A minibinder against a C-type lectin domain from Capitella teleta

The binder covered a surface made up of the target's N-terminal loop and first strand, a neighbouring helix, and a loop rich in aromatic residues. The target was a C-type lectin domain-containing protein from Capitella teleta, possibly one domain of it, and the binder was a 67-residue miniprotein.

Target sequence: MGGSCYLINHDKLTWEEARENCKDVDADLASITGTNDQSYITALVKSMTGSSSYWTGGNDLDQESGWKWSDGSPFAYFYWADGEPNDAGGEEWCIEVETGKDAKWNDHHCTEPRASICKKSGV

Starting binder sequence: QSWNKQPYSPKEEIIDRIERLLAEKGYMYTPEGQWVDENYNEFDTGEGLPYKTEEELKKILEEVKNL

The predicted pose of the binder on its target:
């Protein structure tokens, strides 16, 4: 119970590299499972400078399972930017939040380098 | 490392519990801002959970527990 802890990594990394960075500090890329998570992440990334896009744990790397969070959290909450997700199937996509869109979600190629958000619960 | 600890009010805790239970019971949050089950039956949250009072949220939580 209680809130989670978040770490912002400003190094621009691919999604997989960013996830490993989070794992190195006993966390995973951030899941967004409800309005409290989204509201806090929105405030956090909008308070930052230097980066406009941040990887989350959202991904469709297993193309047959649909969208999922890398930390295993249920994928039932959505906050897509207008017109997203906008890419047709067959490619591997990951979820980023964009400060210029009030931290709404965008699907983007997992190999593009971005800042990232690590999350761990209840410490 | 500079961890950012999410503050957590009693109201926010209740909202989190409501949304978690809805997800566990098979509801999904639509782009229209509504929680719906697999048959598209809405669980009515009016203007949204953040606009509710703490007392309203407690009542909603009890409703969700009975779904």

Every structure and effect described here came from computational prediction, not from measurement. Each variant was made from the best design so far and compared with it.

1. R17K exchanged one basic residue for another in the binder's first helix, where Arg17 had no lasting contact with the target. Predicted binding was unchanged, and the starting design stayed. Lys17 was equally detached. Elsewhere, binder Tyr8 reached target Met1, while binder Gln1 left target Leu7.

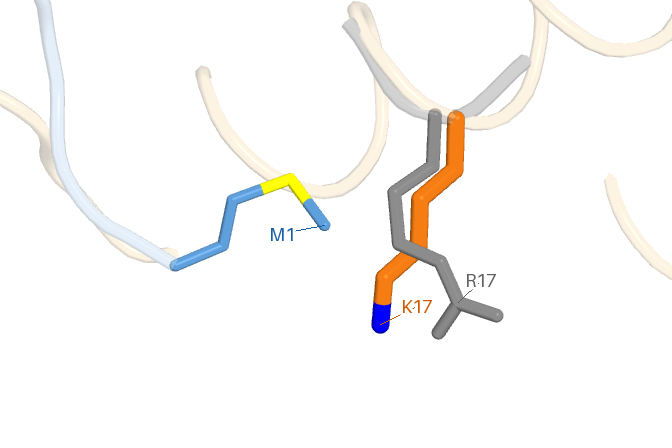
R17K is shown with target Met1, with the old side chain gray, the new one orange and target residues blue, as in all the close-ups. Only one of the repeated predictions is pictured each time, with dashes for its possible hydrogen bonds; some don't hold up in repeat predictions, and the text doesn't count them.

2. R17F put an aromatic ring at the same unengaged position. It was predicted to be tolerated but was not kept. Phe17 also found no partner, which suggested that this position contributed little to recognition.

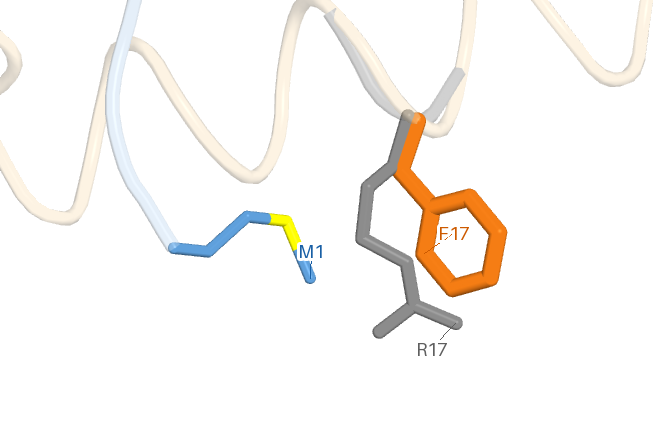
R17F is shown with target Met1.

3. N4Y altered the binder's N-terminal loop, where Asn4 lay against target Leu44 and hydrogen-bonded to the backbone of target Tyr6 through both its main chain and its side chain. Predicted binding was improved, and the variant became the best design so far. Tyr4 kept the main-chain bond and reached target Met48 as well as Leu44. Covering these nonpolar side chains with a ring probably outweighed the lost side-chain bond.

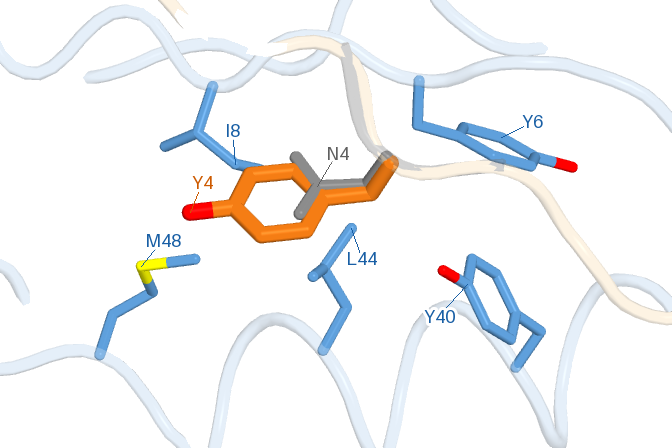
N4Y is shown with target Tyr6, Ile8, Tyr40, Leu44 and Met48.

4. P31A+P50I replaced two binder loop prolines, of which Pro31 had no persistent contact and Pro50 grazed target Thr35. The pair was predicted to stabilize the complex and was carried forward. Ala31 remained unengaged, whereas Ile50 rested against target Thr35 and Ser39. That added contact might have helped, although the substitutions were not tested separately.

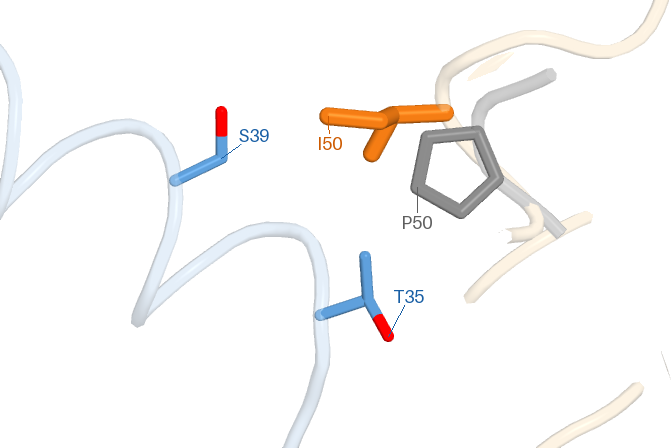
P50I is shown with target Thr35 and Ser39.

5. E13M removed a charge from the binder's first helix, where Glu13 then had no regular partner on the target. Predicted binding stayed about the same, and Glu13 was retained. Met13 did not engage the target either, and a new contact between binder Arg20 and target Met1 brought no evident benefit.

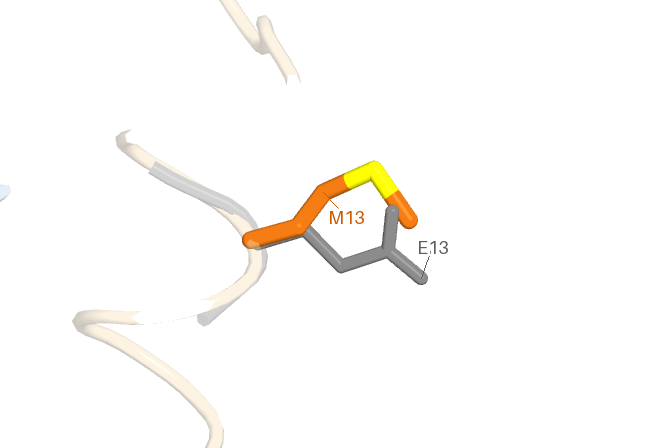
E13M is shown with no target residue near enough to draw.

6. D16E lengthened binder Asp16, which hydrogen-bonded to target Asn36, by one methylene group. The substitution was predicted to be severely damaging and was discarded. Glu16 only brushed Asn36, and binder Tyr8 lost touch with target Gly3. The longer side chain might have disturbed the local fit, but these small changes did not fully explain so large an effect.

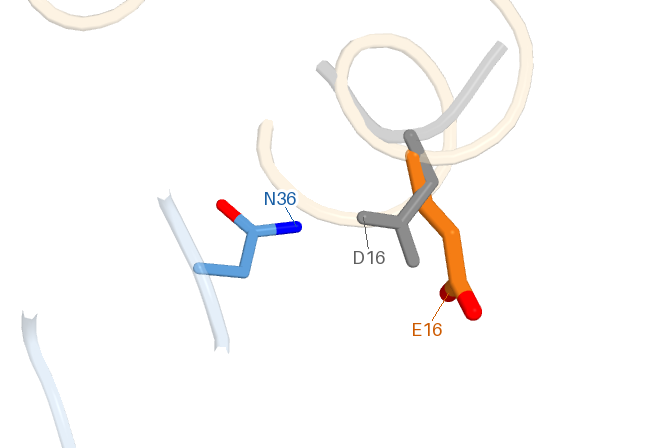
D16E is shown with target Asn36.

7. E12Q+E19L removed two acidic groups from the first helix. Binder Glu12 lay against target Asn36 and bonded to it through its own backbone, while Glu19 touched target Gly34 and hydrogen-bonded to the backbone and side chain of Thr35. By the model, the variant was far less likely to bind, and it was dropped. It could not be placed reliably on the target, so its contacts were unknown. Leucine cannot form the side-chain bonds of Glu19, a plausible cause, but E12Q could also have contributed.

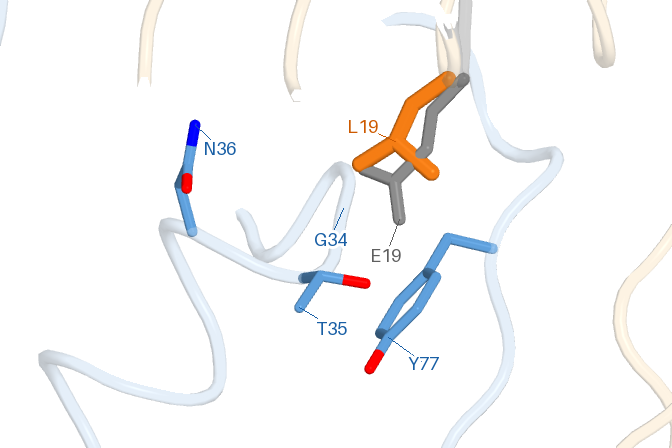
E19L is shown with target Gly34, Thr35, Asn36 and Tyr77, with the variant superimposed on the earlier design's pose.

8. P7R replaced binder Pro7, whose ring sat against target Tyr40. It was predicted to strengthen binding and was adopted. Arg7 itself only skimmed target Gly2, but binder Tyr8 gained a main-chain bond to Gly2, Gln6 met target Gly3, and Tyr4 settled against target Tyr6. Removing the rigid proline probably let the loop follow the target more closely. Binder Ile15 and Asp16 lost their interactions with target Asn36, so the Asp16 bond was apparently dispensable here.

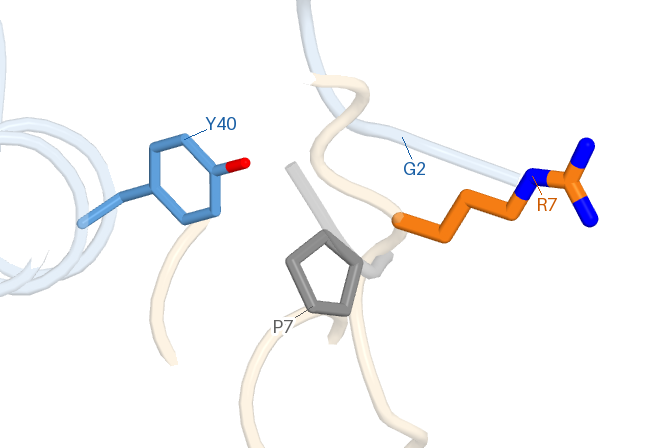
P7R is shown with target Gly2 and Tyr40.

9. K52Q neutralized Lys52, a binder loop residue that stood clear of the target. The change was predicted to be advantageous and was kept. Gln52 likewise stood clear, and binder Met28 lost its contact with target Ala76, so the contacts offered no explanation.

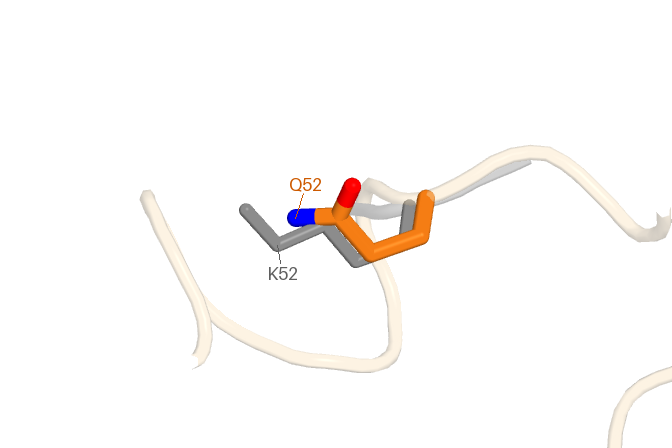
K52Q is shown with no target residue within drawing range.

10. Y4H+Y29N changed two binder tyrosines. Tyr4 bonded to the target Tyr6 backbone and covered Tyr40, Leu44 and Met48, while Tyr29, in a strand, paired with the backbone of target Ala76 and Phe78 and leaned on Tyr77. Predicted binding was reduced, and both tyrosines stayed. His4 no longer reached Met48, and Asn29 lost the bond to Phe78. Either smaller, more polar residue could have been responsible.

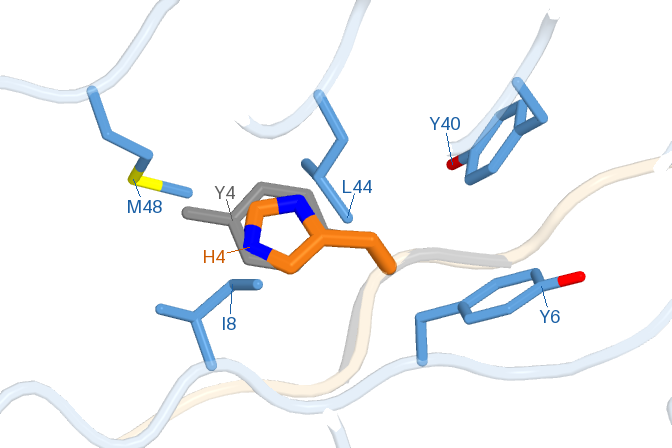
Y4H is shown with target Tyr6, Ile8, Tyr40, Leu44 and Met48.

11. S2E+Y4I+Y8R reworked the binder's N-terminal loop. Ser2 lightly touched target Tyr6 and Leu7, Tyr4 held the contacts just described, and Tyr8 bonded to the target Gly2 backbone and lay over Gly2, Gly3 and Asn36. The combination was predicted to destabilize the complex greatly and was set aside. Glu2 remained peripheral, and Ile4 kept only its main-chain bond. Arg8 formed a salt bridge with target Asp37 but gave up Gly2 and Asn36, while binder Gln6 and Tyr29 each lost hydrogen bonding. The new charge pair, even with Asp16 bonded to Asn36 again, apparently could not offset these losses.

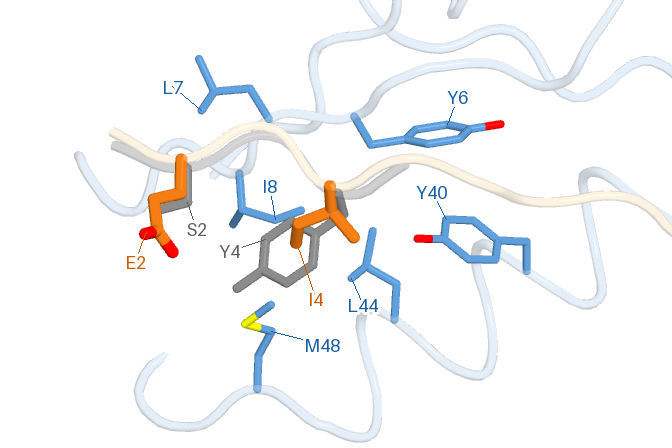
Y4I and S2E are shown with target Tyr6, Leu7, Ile8, Tyr40, Leu44 and Met48.

12. K5F+A23I+A31N altered three separate binder sites. Lys5 lay against target Cys5, while Ala23 and Ala31 just reached target Ala76 and Phe78, respectively. By the model, this variant was more likely to bind, and it became the best design so far. Phe5 kept the Cys5 contact, and Ile23 fitted against target Pro74 and Ala76. Asn31 hydrogen-bonded to the backbone of target Tyr79 and Trp80 and rested on Trp80. Binder Met28 regained Ala76, though Tyr4 left Tyr40. Fuller coverage of the aromatic loop was a likely reason, but no substitution could be credited alone.

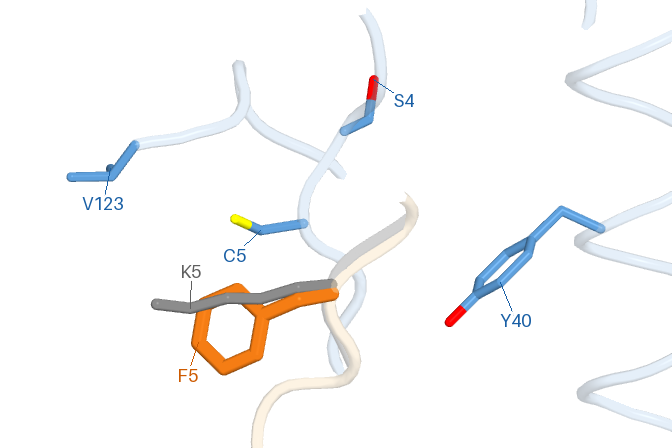
K5F is shown with target Ser4, Cys5, Tyr40 and Val123.

13. Q6E+D16Y changed binder Gln6, which touched target Gly3, Tyr6 and Tyr40 and bonded to the backbone of Ser4 and Asn36, along with Asp16, by then only grazing Asn36. The pair was predicted to be tolerated, without a gain, and was not adopted. Glu6 kept most contacts but lost the Asn36 bond and approached the like charge of target Asp37. Tyr16 remained marginal, and its acceptance argued against bulk alone as the problem with D16E.

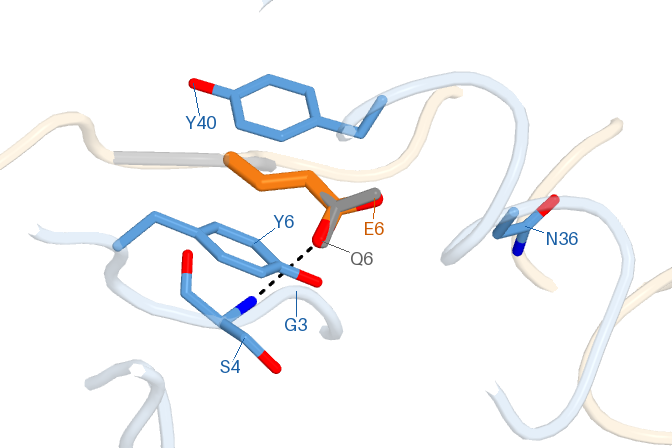
Q6E is shown with target Gly3, Ser4, Tyr6, Asn36 and Tyr40.

14. Q1I+Y29I+N31I introduced three isoleucines. Binder Gln1 touched target Leu7, Tyr29 paired with target Ala76 and Phe78, and Asn31 bonded to target Tyr79 and Trp80. Predicted binding was sharply reduced, and the variant was abandoned. Ile1 still met Leu7. Ile29 touched target Tyr77 and Phe78 but lost the Phe78 backbone bond, Ile31 disengaged, and binder Gln6 lost its side-chain bond to target Ser4. Nonpolar contact probably could not replace the hydrogen bonds along the aromatic loop.

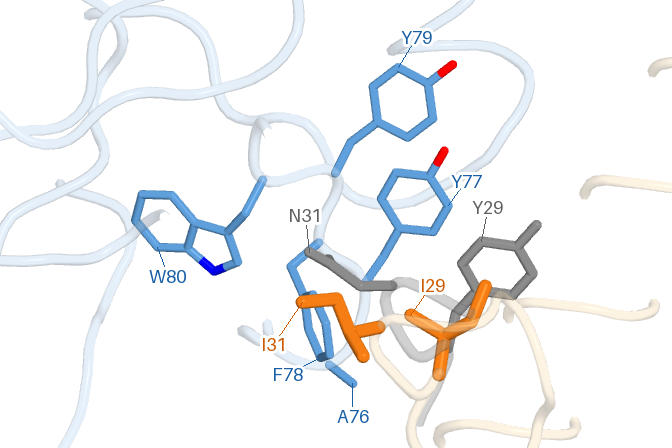
Y29I and N31I are shown with target Ala76, Tyr77, Phe78, Tyr79 and Trp80.

15. Y4P replaced binder Tyr4, which paired with the target Tyr6 backbone and covered Leu44 and Met48. It was predicted to weaken binding greatly and was not kept. Pro4 made only glancing contact with target Cys5, and binder Gln6 lost part of its hold, although Trp3 gained target Ala27, Cys118 and Lys119. Proline has neither a backbone NH nor a long side chain, so it probably undid both the pairing and the nonpolar cover.

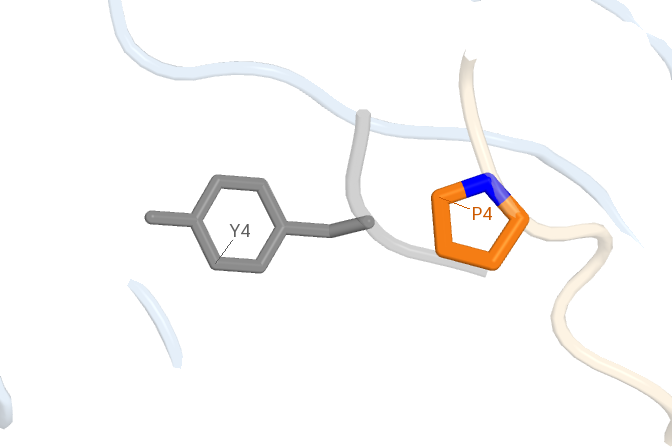
Y4P is shown with the old binder superimposed on the new pose and no target residue close enough to draw.

16. F5Y+Q6R+Y29F altered binder Phe5, next to target Cys5; Gln6, bonded to target Ser4 and Asn36; and Tyr29, paired with target Ala76 and Phe78. The variant was predicted to destabilize the complex and was discarded. Tyr5 added target Val123, and Phe29 preserved the tyrosine's contacts. Arg6 kept its main-chain bond to Ser4 and touched target Tyr40, but lost its side-chain bonds and its contacts with Gly3 and Tyr6. That made Q6R the likeliest cause, though it was not isolated.

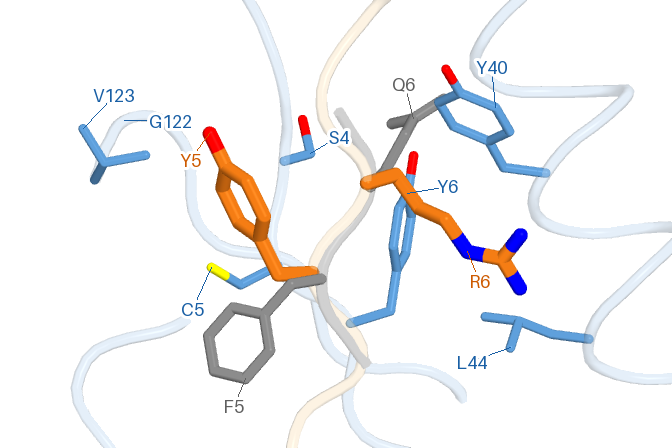
Q6R and F5Y are shown with target Ser4, Cys5, Tyr6, Tyr40, Leu44, Gly122 and Val123.

The best design overall was variant 12, which differed from the start by N4Y+K5F+P7R+A23I+P31N+P50I+K52Q. Its predicted binding was greatly improved, and its interface was modelled with confidence.

Final binder sequence: QSWYFQRYSPKEEIIDRIERLLIEKGYMYTNEGQWVDENYNEFDTGEGLIYQTEEELKKILEEVKNL

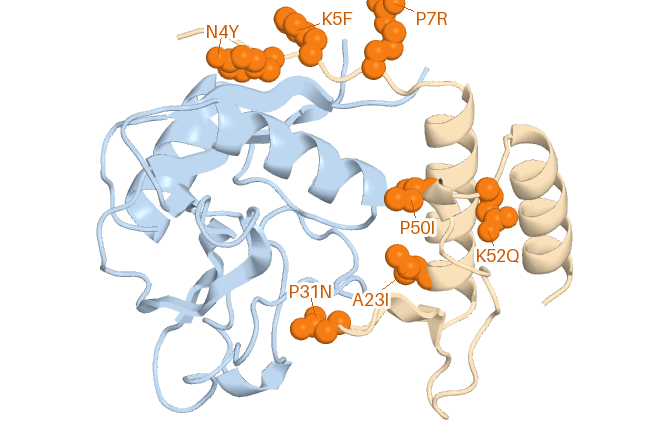
The whole final complex is shown with the target pale blue, the binder pale orange and the side chains that differ from the start as orange spheres.

The predictions favored a binder that paired with the target's backbone in two regions and added side-chain contact nearby. Along the target's N-terminal segment, binder positions 4, 6 and 8 supplied main-chain bonds, while Trp3 lay against target Cys5, Tyr6, Leu7, Val25 and Lys120. Position 4 did best with a large aromatic side chain over target Leu44 and Met48. The preferred loop also had glutamine at 6, tyrosine at 8 and arginine rather than proline at 7. In the binder's helix, Glu12 and Glu19 held target Asn36 and Thr35, whereas position 17 accepted quite different side chains. At the target's aromatic loop, the favored combination was nonpolar Ile23 and Met28, an aromatic residue at 29 paired with the target backbone, and a small amide at 31 bonded to target Tyr79 and Trp80. The predictions argued against proline at 4, glutamate at 16, removing the acids at 12 and 19 together, and combinations that gave up the hydrogen bonds at 29 and 31.